The target is a response regulator receiver protein from Parvarchaeum: MRNTDITAEPGKEFVFRLKDGKEVGRAGTLNGFESLIRTLPSDSLEFHNNGKHFSAWLRYLKQDKIANAFDRIDSKGELLRKDLLNAIKLNKL

The starting antibody Fv, numbered sequentially along each chain: VH: EVKLLESGPGLVQPSQTLSLTCTVSGFSLTSYVVSWVRQPPGKGLEWIAAIWYIGNKDYNSALKSRLSINRDTSKSQVFLKMNSLQTEDTAIYFCTRDDLTSGLRYWGPGTMVTVSS VL: DIQMTQSPPSLSASLGDKVTITCQASQDILKFLAWYQQKPGKAPRQLIRYASRLMLGTPSRFSGSGSGRDFSFSISNVASEDIASYYCLQLLQPETFGAGTKLEIK

Computed backbone of the complex, before any changes:
């Protein structure tokens, strides 16, 4: 697979939320998804990764290796951000 | 209580097909990963295959051409088939639950498979 | 596939010693590494997850460290119940075990 930006179909973007349902970001591409993981509140990252929301969307994009790595991460706070970003970087090739 | 139990033929002949069943209880196959690991007598552990909670499968690359993993989620069973058995396939075969964030946490007691003419 | 080079293949220690076992991955695996203890005739028991996090019930004299490619597992204050074989497992697909380390008490 090429290293071009993987893009979701219109209406299939990933919507980042807080636990209460408030939208805090939206990504239509893998690179946009990575960028939002870098900057959004860690509470949103915990909510989505604990719920396997990230890995489900990544599998929709056919990014199975990244999705499987995310399923193995249960870190908290800023360590979670670091671990998710590293898993993306490791598996983007 | 999480339990896994392997069942298999015990003794098989070379060139035959191995069929193993892992029966699980205390959890749903749609929420976890079940893996097979084998250990030849006196030797180390070898990971051989897994079936993930959404049904996708992964195989040891050296064995992949001879392996098939499947499941019946309604019967809480995972099946492993291995074609073209050789004496080197003699081992204890374990099924284990992969807890994703922990690793291979829960193990069955294993079942011995002897491949001998 | 990712190779795991585990050293040493065997160890002989006195009670109270500190011992260290290493695993080196052939490529970066971040912290996706677990450590297992196996006593003769039994299924393996997981001691450590995520390279360094003790499983519930693992005595505190066990420890793990490392990330990337180089990982260590240590037992401080070795006890007679620690006689076992020890294995690392890398958890990227496909998963691979190290060759194992047999610990004996002299």
């Amino acid at each position: 697979m090429r290293n071009t930006d993987i893009t979701a179909e219109p209406g299939k973007e990933f919507v980042f939320r807080l636990k209460d349902g408030k939208e805090v970001g939206r990504a239509g591409t893998l690179n946009g998804f990575e960028s939002l993981i870098r900057t959004l509140p860690s509470d949103s990252l915990e909510f989505h990764n604990n719920g396997k929301h990230f890995s489900a969307w990544l599998r929709y994009l056919k990014q199975d290796k990244i999705a499987n790595a995310f399923d193995r991460i249960d870190s908290k706070g800023e360590l979670l951000r670091k671990d998710l970003l590293n898993a993306i970087k490791l598996n983007k090739l | 209580e999480v339990k896994l139990l392997e069942s298999g033929p015990g003794l098989v002949q070379p060139s035959q097909t191995l069929s193993l069943t892992c029966t699980v209880s205390g959890f749903s196959l749609t929420s976890y990963v079940v893996s097979w690991v084998r250990q030849p007598p006196g030797k180390g552990l070898e990971w051989i295959a897994a079936i993930w909670y959404i049904g996708n499968k992964d195989y040891n690359s050296a064995l992949k051409s001879r392996l098939s993993i499947n499941r019946d989620t309604s019967k809480s069973q995972v099946f492993l088939k291995m074609n073209s058995l050789q004496t080197e396939d003699t081992a204890i075969y374990f099924c284990t639950r992969d807890d994703l964030t922990s690793g291979l946490r829960y193990w069955g007691p294993g079942t011995m498979v002897t491949v001998s003419s | 596939d990712i190779q795991m080079t585990q050293s040493p293949p065997s160890l002989s220690a006195s009670l109270g010693d500190k011992v260290t076992i290493t695993c080196q991955a052939s490529q970066d695996i971040l912290k996706f590494l677990a450590w297992y203890q196996q006593k003769p005739g039994k299924a393996p028991r997981q001691l450590i997850r995520y390279a360094s996090r003790l499983m519930l019930g693992t005595p505190s004299r066990f420890s793990g460290s490392g990330s990337g490619r180089d990982f260590s597992f240590s037992i401080s204050n070795v006890a007679s119940e620690d006689i076992a074989s020890y294995y690392c497992l890398q958890l990227l697909q496909p998963e691979t075990f190290g060759a194992g380390t047999k610990l004996e008490i002299k």

All structures and binding outcomes here are computed predictions, and none comes from an experiment.

## Design 1: VL 30 and 32

VL L30S with VL F32E sharply decreases predicted affinity relative to the starting design. VL Leu30 had rested against target Asn86 and Leu90, and VL Phe32 against target Ala69, Arg72 and Ile73. The variant has no reliable binding mode, plausibly because two polar side chains cannot replace that hydrophobic cover.

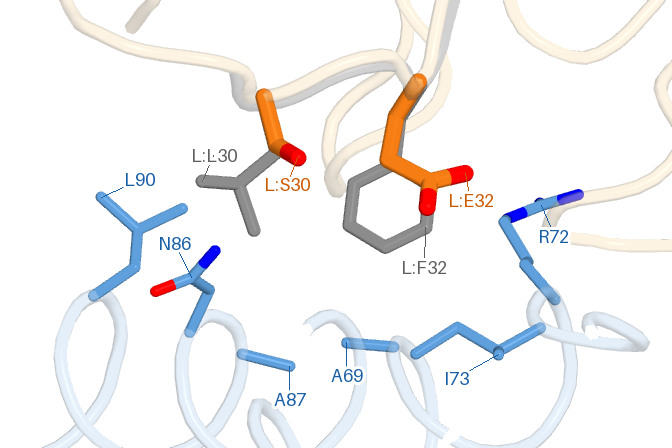
VL F32E and L30S overlaid on the earlier pose near target Arg72, Ile73 and Leu90, with old side chains gray, new ones orange and target residues blue. The close-ups each come from a single predicted structure, whose polar contacts are dashed; some don't hold up in repeat predictions, and the text doesn't count them.

## Design 2: VL 31 and 32

With VL K31R and VL F32I, predicted affinity increases, and this becomes the running best. VL Lys31 had no stable contact, whereas arginine lies against target Leu79 and forms a salt bridge with Asp83. VL Ile32 keeps only the contact with target Arg72, while VL Tyr50 gains contacts with target Ile73 and Asp74. The salt bridge is an attractive explanation, though neither change is tested alone.

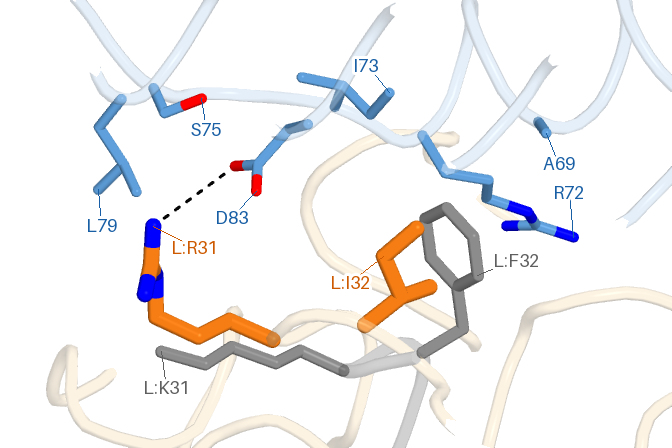
VL F32I and K31R beside target Arg72, Leu79 and Asp83.

## Design 3: VH 53 and VL 30

VH Y53F with VL L30I is predicted to be neutral and is not kept. Without its hydroxyl, VH residue 53 loses hydrogen bonds to target Arg59 and Asp71 and only grazes them. VL Ile30 gives up target Ile73 but spreads over Asp83, Asn86, Ala87 and Leu90, so a gain may be masking a loss.

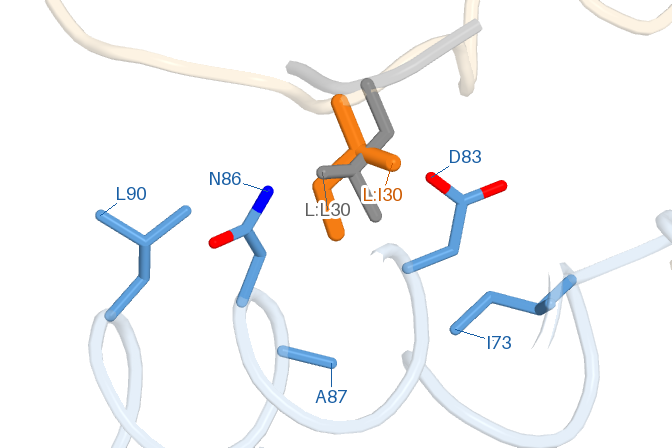
VL L30I among target Ile73, Asn86, Ala87 and Leu90.

## Design 4: VH 53 and VL 50

VH Y53Q with VL Y50D comes out behind the running best in the prediction. VH Gln53 holds none of the tyrosine's contacts with target Lys52, Arg59 and Asp71. VL Tyr50 had hydrogen-bonded to target Asp83 and the Asp74 backbone; aspartate instead puts negative charge near Asp74, which probably repels it.

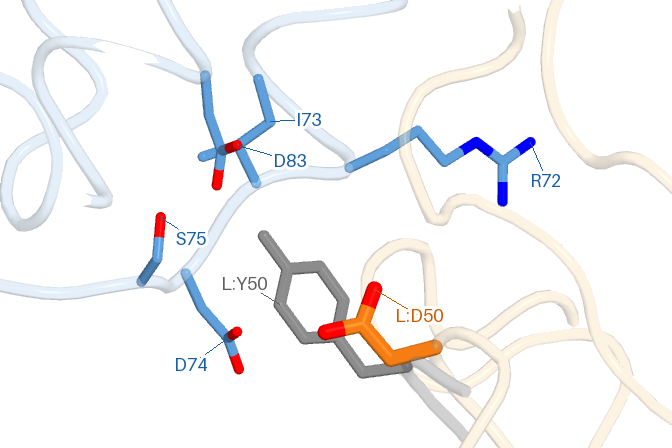
VL Y50D near target Asp74 and Asp83.

## Design 5: VL 53 and 91

The model finds VL R53K with VL L91V less likely to bind than the running best. VL Lys53 preserves the salt bridge and hydrogen bond to target Asp74, and VL Val91 still touches target Arg72 and bonds to it through the backbone. The contacts leave this loss unexplained.

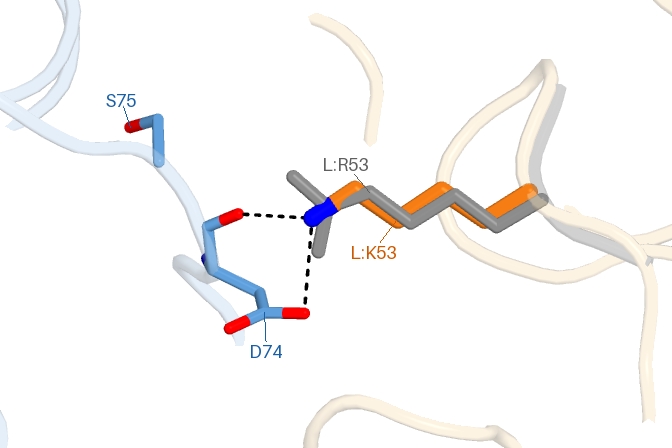
VL R53K next to target Asp74 and Ser75.

## Design 6: VL 32 and 92

Together, VL I32W and VL L92I are predicted to be strongly deleterious. The tryptophan trades target Arg72 for Ala69, Ile73 and Ala87, while VL Ile92 leaves target Ala69 and merely brushes Leu90 and Asn91. VH Trp52 also loses target Arg72, suggesting that the bulky indole may disturb its surroundings.

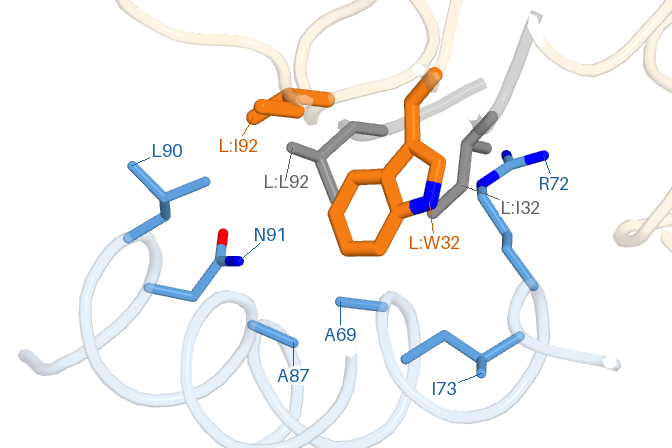
VL I32W and L92I around target Ala69, Arg72, Ile73 and Leu90.

## Design 7: VL 49 and 50

VL R49H with VL Y50K leaves predicted affinity about level, and the running best stands. Framework residue VL Arg49 loses its salt bridge to target Asp74, but VL Lys50 supplies one, and bonds to the target Arg72 backbone in place of the tyrosine's contacts. One positive charge seems to substitute for another.

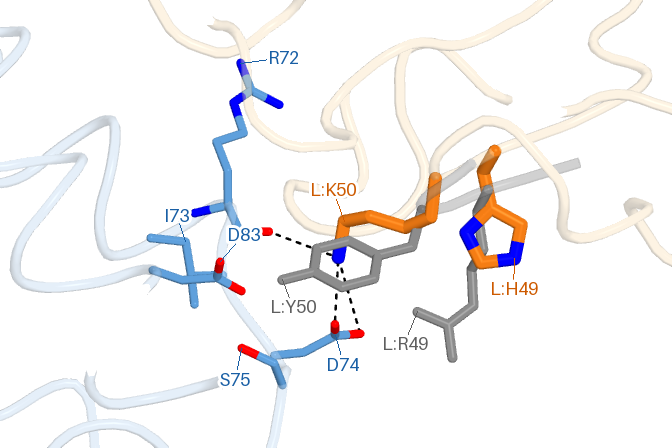
VL Y50K and R49H by target Arg72 and Asp74.

## Design 8: VH 101 and VL 31

VH T101S with VL R31L falls far behind in the prediction, with no dependable pose. Serine lacks the methyl group of VH Thr101, which sat against target Arg72 and Asp74. Leucine cannot reproduce the salt bridge from VL Arg31 to target Asp83. Either loss could matter.

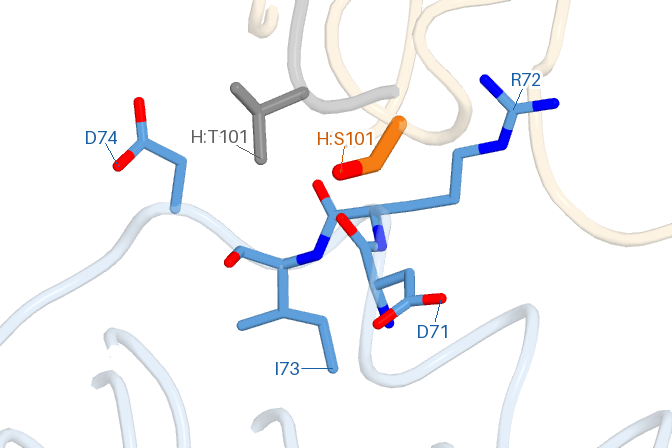
VH T101S, overlaid on the earlier pose, near target Arg72 and Asp74.

## Design 9: VH 53 and VL 49

For VH Y53D with VL R49T, predicted affinity decreases steeply, and the model cannot place the antibody with certainty. The changes remove the VH Tyr53 hydrogen bonds and the VL Arg49 salt bridge to target Asp74, this time with no replacement charge. Aspartate might suit target Arg59, but it is short and would also face Asp71.

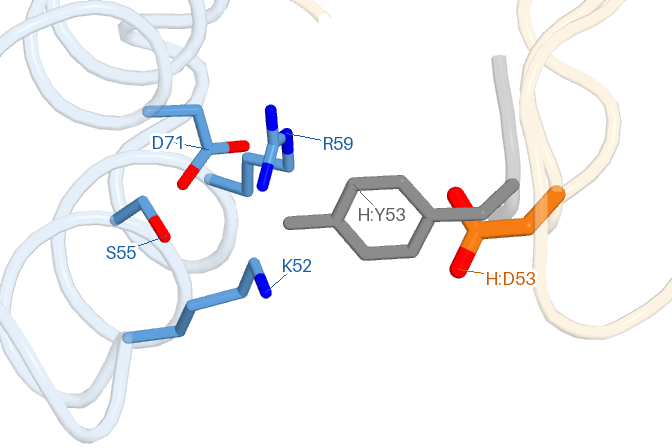
VH Y53D, overlaid on the earlier pose, near target Lys52, Arg59 and Asp71.

## Design 10: VL 50 and 92

VL Y50L with VL L92A is predicted to be deleterious. VL Leu50 cannot make the tyrosine's side-chain hydrogen bonds and only skims target Arg72 and Asp74. VL Ala92 hardly reaches target Ala69, where leucine had rested. A new hydrogen bond from VH Asp58 to target Asn68 apparently does not compensate.

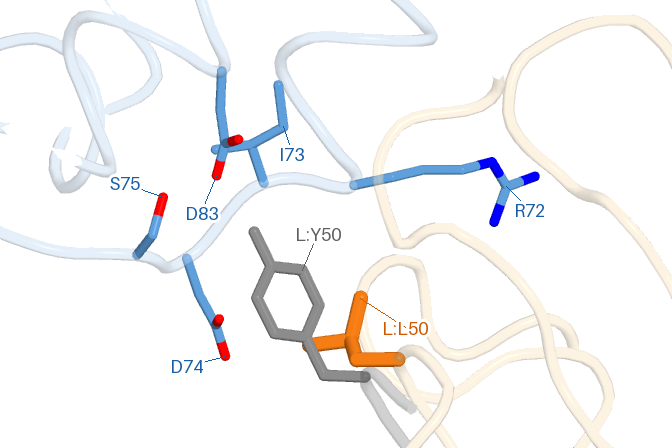
VL Y50L alongside target Arg72, Ile73 and Asp74.

## Design 11: VH 54 and VL 32

VH I54V with VL I32L ties with the running best in the prediction and is not carried forward. VH Val54 still meets target Arg59, and VL Leu32 still meets target Arg72. Both positions seem to tolerate a similar aliphatic side chain, even though VL Tyr50 loses its hold on target Asp74.

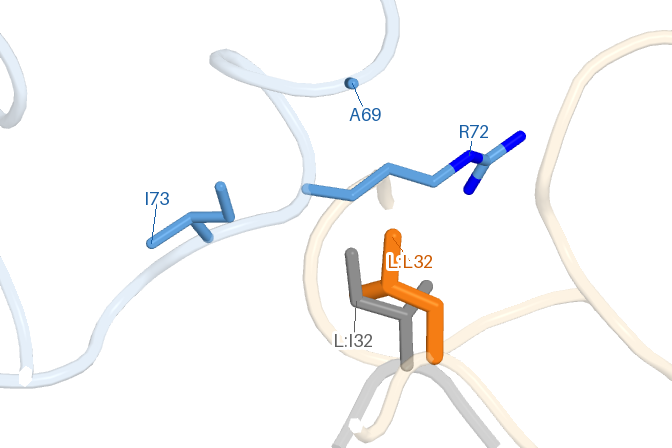
VL I32L with target Ala69, Arg72 and Ile73.

## Design 12: VH 101 and VL 30

VH T101L with VL L30S is much less likely to bind, by the model, and yields no trustworthy pose. Leucine adds bulk where VH Thr101 met target Arg72 and Asp74, while serine removes the VL Leu30 surface that covered target Ile73 and Asn86. Design 1 shares this serine, which casts suspicion on it without isolating it.

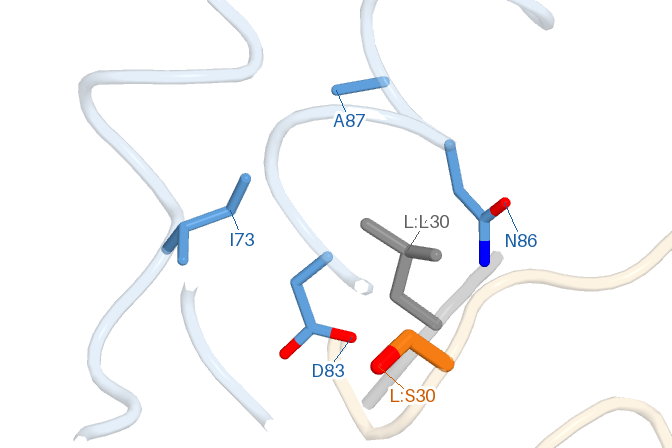
VL L30S, overlaid on the earlier pose, near target Ile73 and Asn86.

## Design 13: VL 31 and 95

Predicted affinity decreases greatly with VL R31I and VL E95T, and the binding mode becomes uncertain. Two salt bridges are removed at once, from VL Arg31 to target Asp83 and from VL Glu95 to target Arg72. Neither uncharged replacement can supply that pairing, a likely reason for the drop.

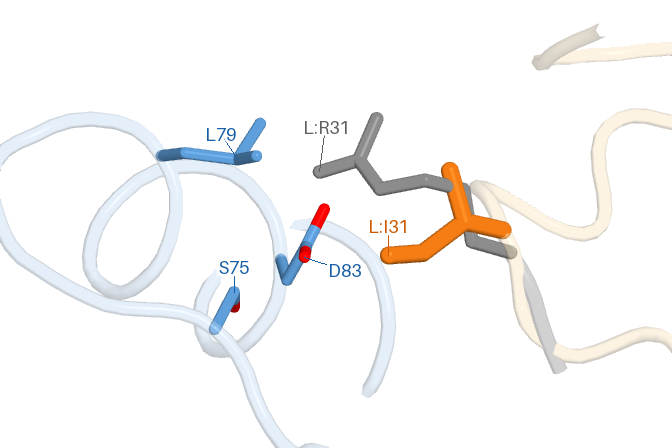
VL R31I, overlaid on the earlier pose, near target Leu79 and Asp83.

## Design 14: VL 50 and 92

VL Y50H with VL L92F comes out ahead in the prediction and becomes the running best, retaining the changes from design 2. VL His50 exchanges the tyrosine's contacts for a hydrogen bond to the target Arg72 backbone. VL Phe92 keeps target Ala69 and extends to Ala87 and Leu90. Fuller coverage of this hydrophobic patch may explain the gain, although the histidine could contribute too.

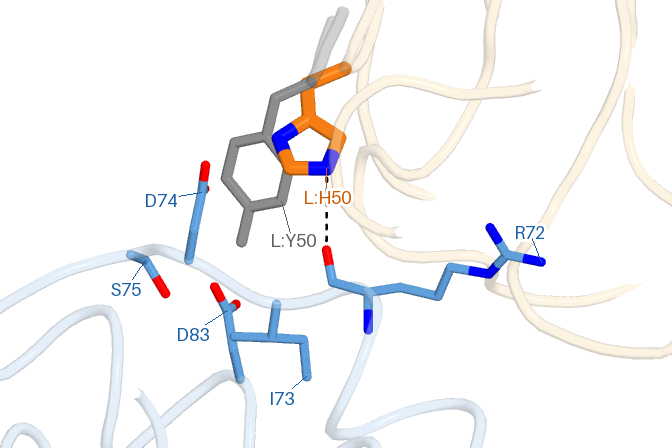
VL Y50H facing target Arg72, Ile73 and Asp74.

## Design 15: VH 53 and 100

Against the new running best, VH Y53I with VH L100I is predicted to be highly deleterious. VH Ile53 makes no lasting contact where tyrosine bridged target Arg59 and Asp71. VH Ile100 keeps the backbone hydrogen bond to target Arg72 and adds contact with Asp71, but neighbouring VH Thr101 comes away from target Arg72 and Asp74.

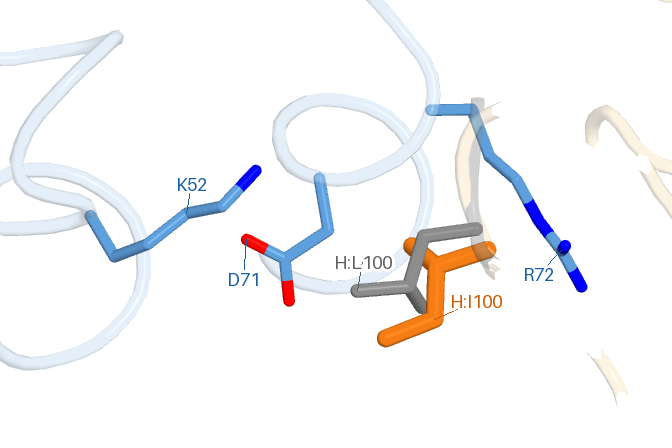
VH L100I near target Asp71 and Arg72.

## Design 16: VH 56 and VL 30

VH N56Q with VL L30N comes out far behind in the prediction, without a credible pose. VH Asn56 had hydrogen-bonded to target Asn68, a geometry the longer glutamine may miss. VL Leu30 had lain against target Ile73, Asp83 and Asn86, and once again a polar replacement accompanies a large loss.

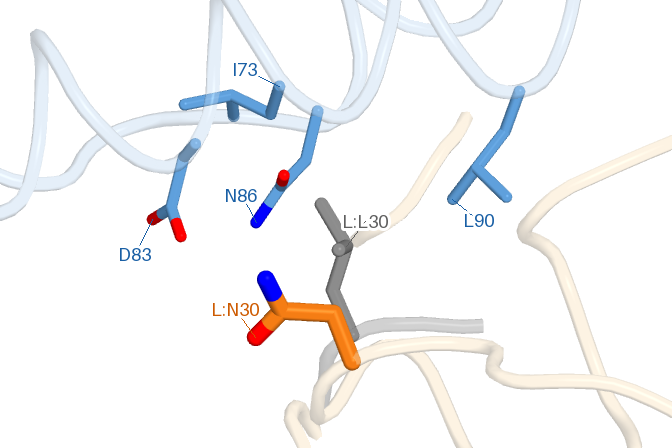
VL L30N, overlaid on the earlier pose, near target Ile73, Asp83 and Asn86.

## Design 17: VH 53 and VL 91

VH Y53F with VL L91V markedly decreases predicted affinity. VH Phe53 again forfeits the hydrogen bonds to target Arg59 and Asp71, while VL Val91 keeps the leucine's contacts with target Arg72. The phenylalanine was tolerated alongside VL L30I, so the missing hydroxyl may not be the whole explanation; both designs containing VL Val91 fall behind.

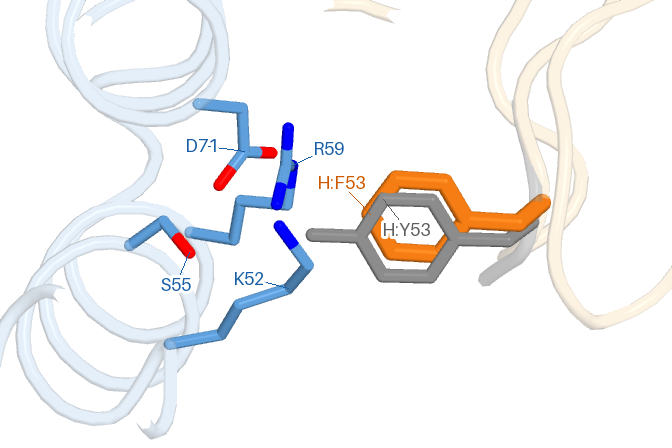
VH Y53F among target Lys52, Arg59 and Asp71.

## What the target wants

The best overall is design 14, which carries VL K31R, F32I, Y50H and L92F and is predicted to bind far better than the starting antibody: VH: EVKLLESGPGLVQPSQTLSLTCTVSGFSLTSYVVSWVRQPPGKGLEWIAAIWYIGNKDYNSALKSRLSINRDTSKSQVFLKMNSLQTEDTAIYFCTRDDLTSGLRYWGPGTMVTVSS VL: DIQMTQSPPSLSASLGDKVTITCQASQDILRILAWYQQKPGKAPRQLIRHASRLMLGTPSRFSGSGSGRDFSFSISNVASEDIASYYCLQLFQPETFGAGTKLEIK

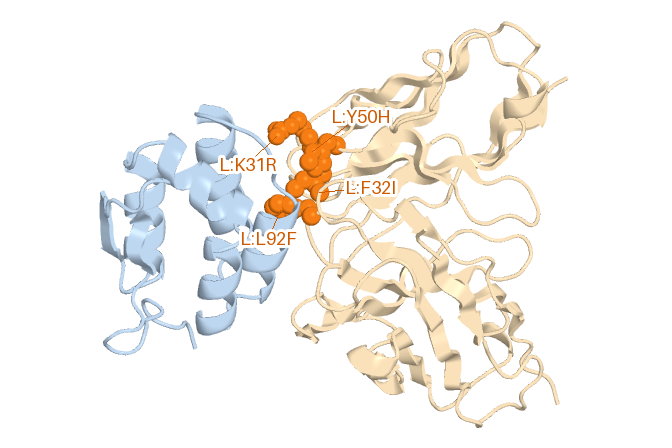
The final complex, with the target pale blue, the binder pale orange and side chains that differ from the start as orange spheres.

The predictions favor an interface centred on target Arg72. VH Asp98 and VL Glu95 pair with its charge, VH Leu100, VL Leu91 and VL His50 form hydrogen bonds involving backbone atoms, and VH Trp52, VH Thr101 and VL Ile32 pack around it. The nearby target acids appear to want positive partners, with VL Arg31 at Asp83 and VL Arg49, or lysine at VL 50, at Asp74.

On the hydrophobic side, the model favors leucine or isoleucine at VL 30 and 32, and phenylalanine at VL 92 over target Ala69, Ala87 and Leu90. It prefers a hydrogen-bonding or positive residue at VL 50, and tyrosine at VH 53 to span target Arg59 and Asp71.

The predictions argue against polar residues at VL 30, aliphatic ones at VL 31, glutamate or tryptophan at VL 32, valine at VL 91, nonaromatic residues at VH 53 and negative charge beside target Asp74. Because every change came in a pair, these single-position preferences remain inferences.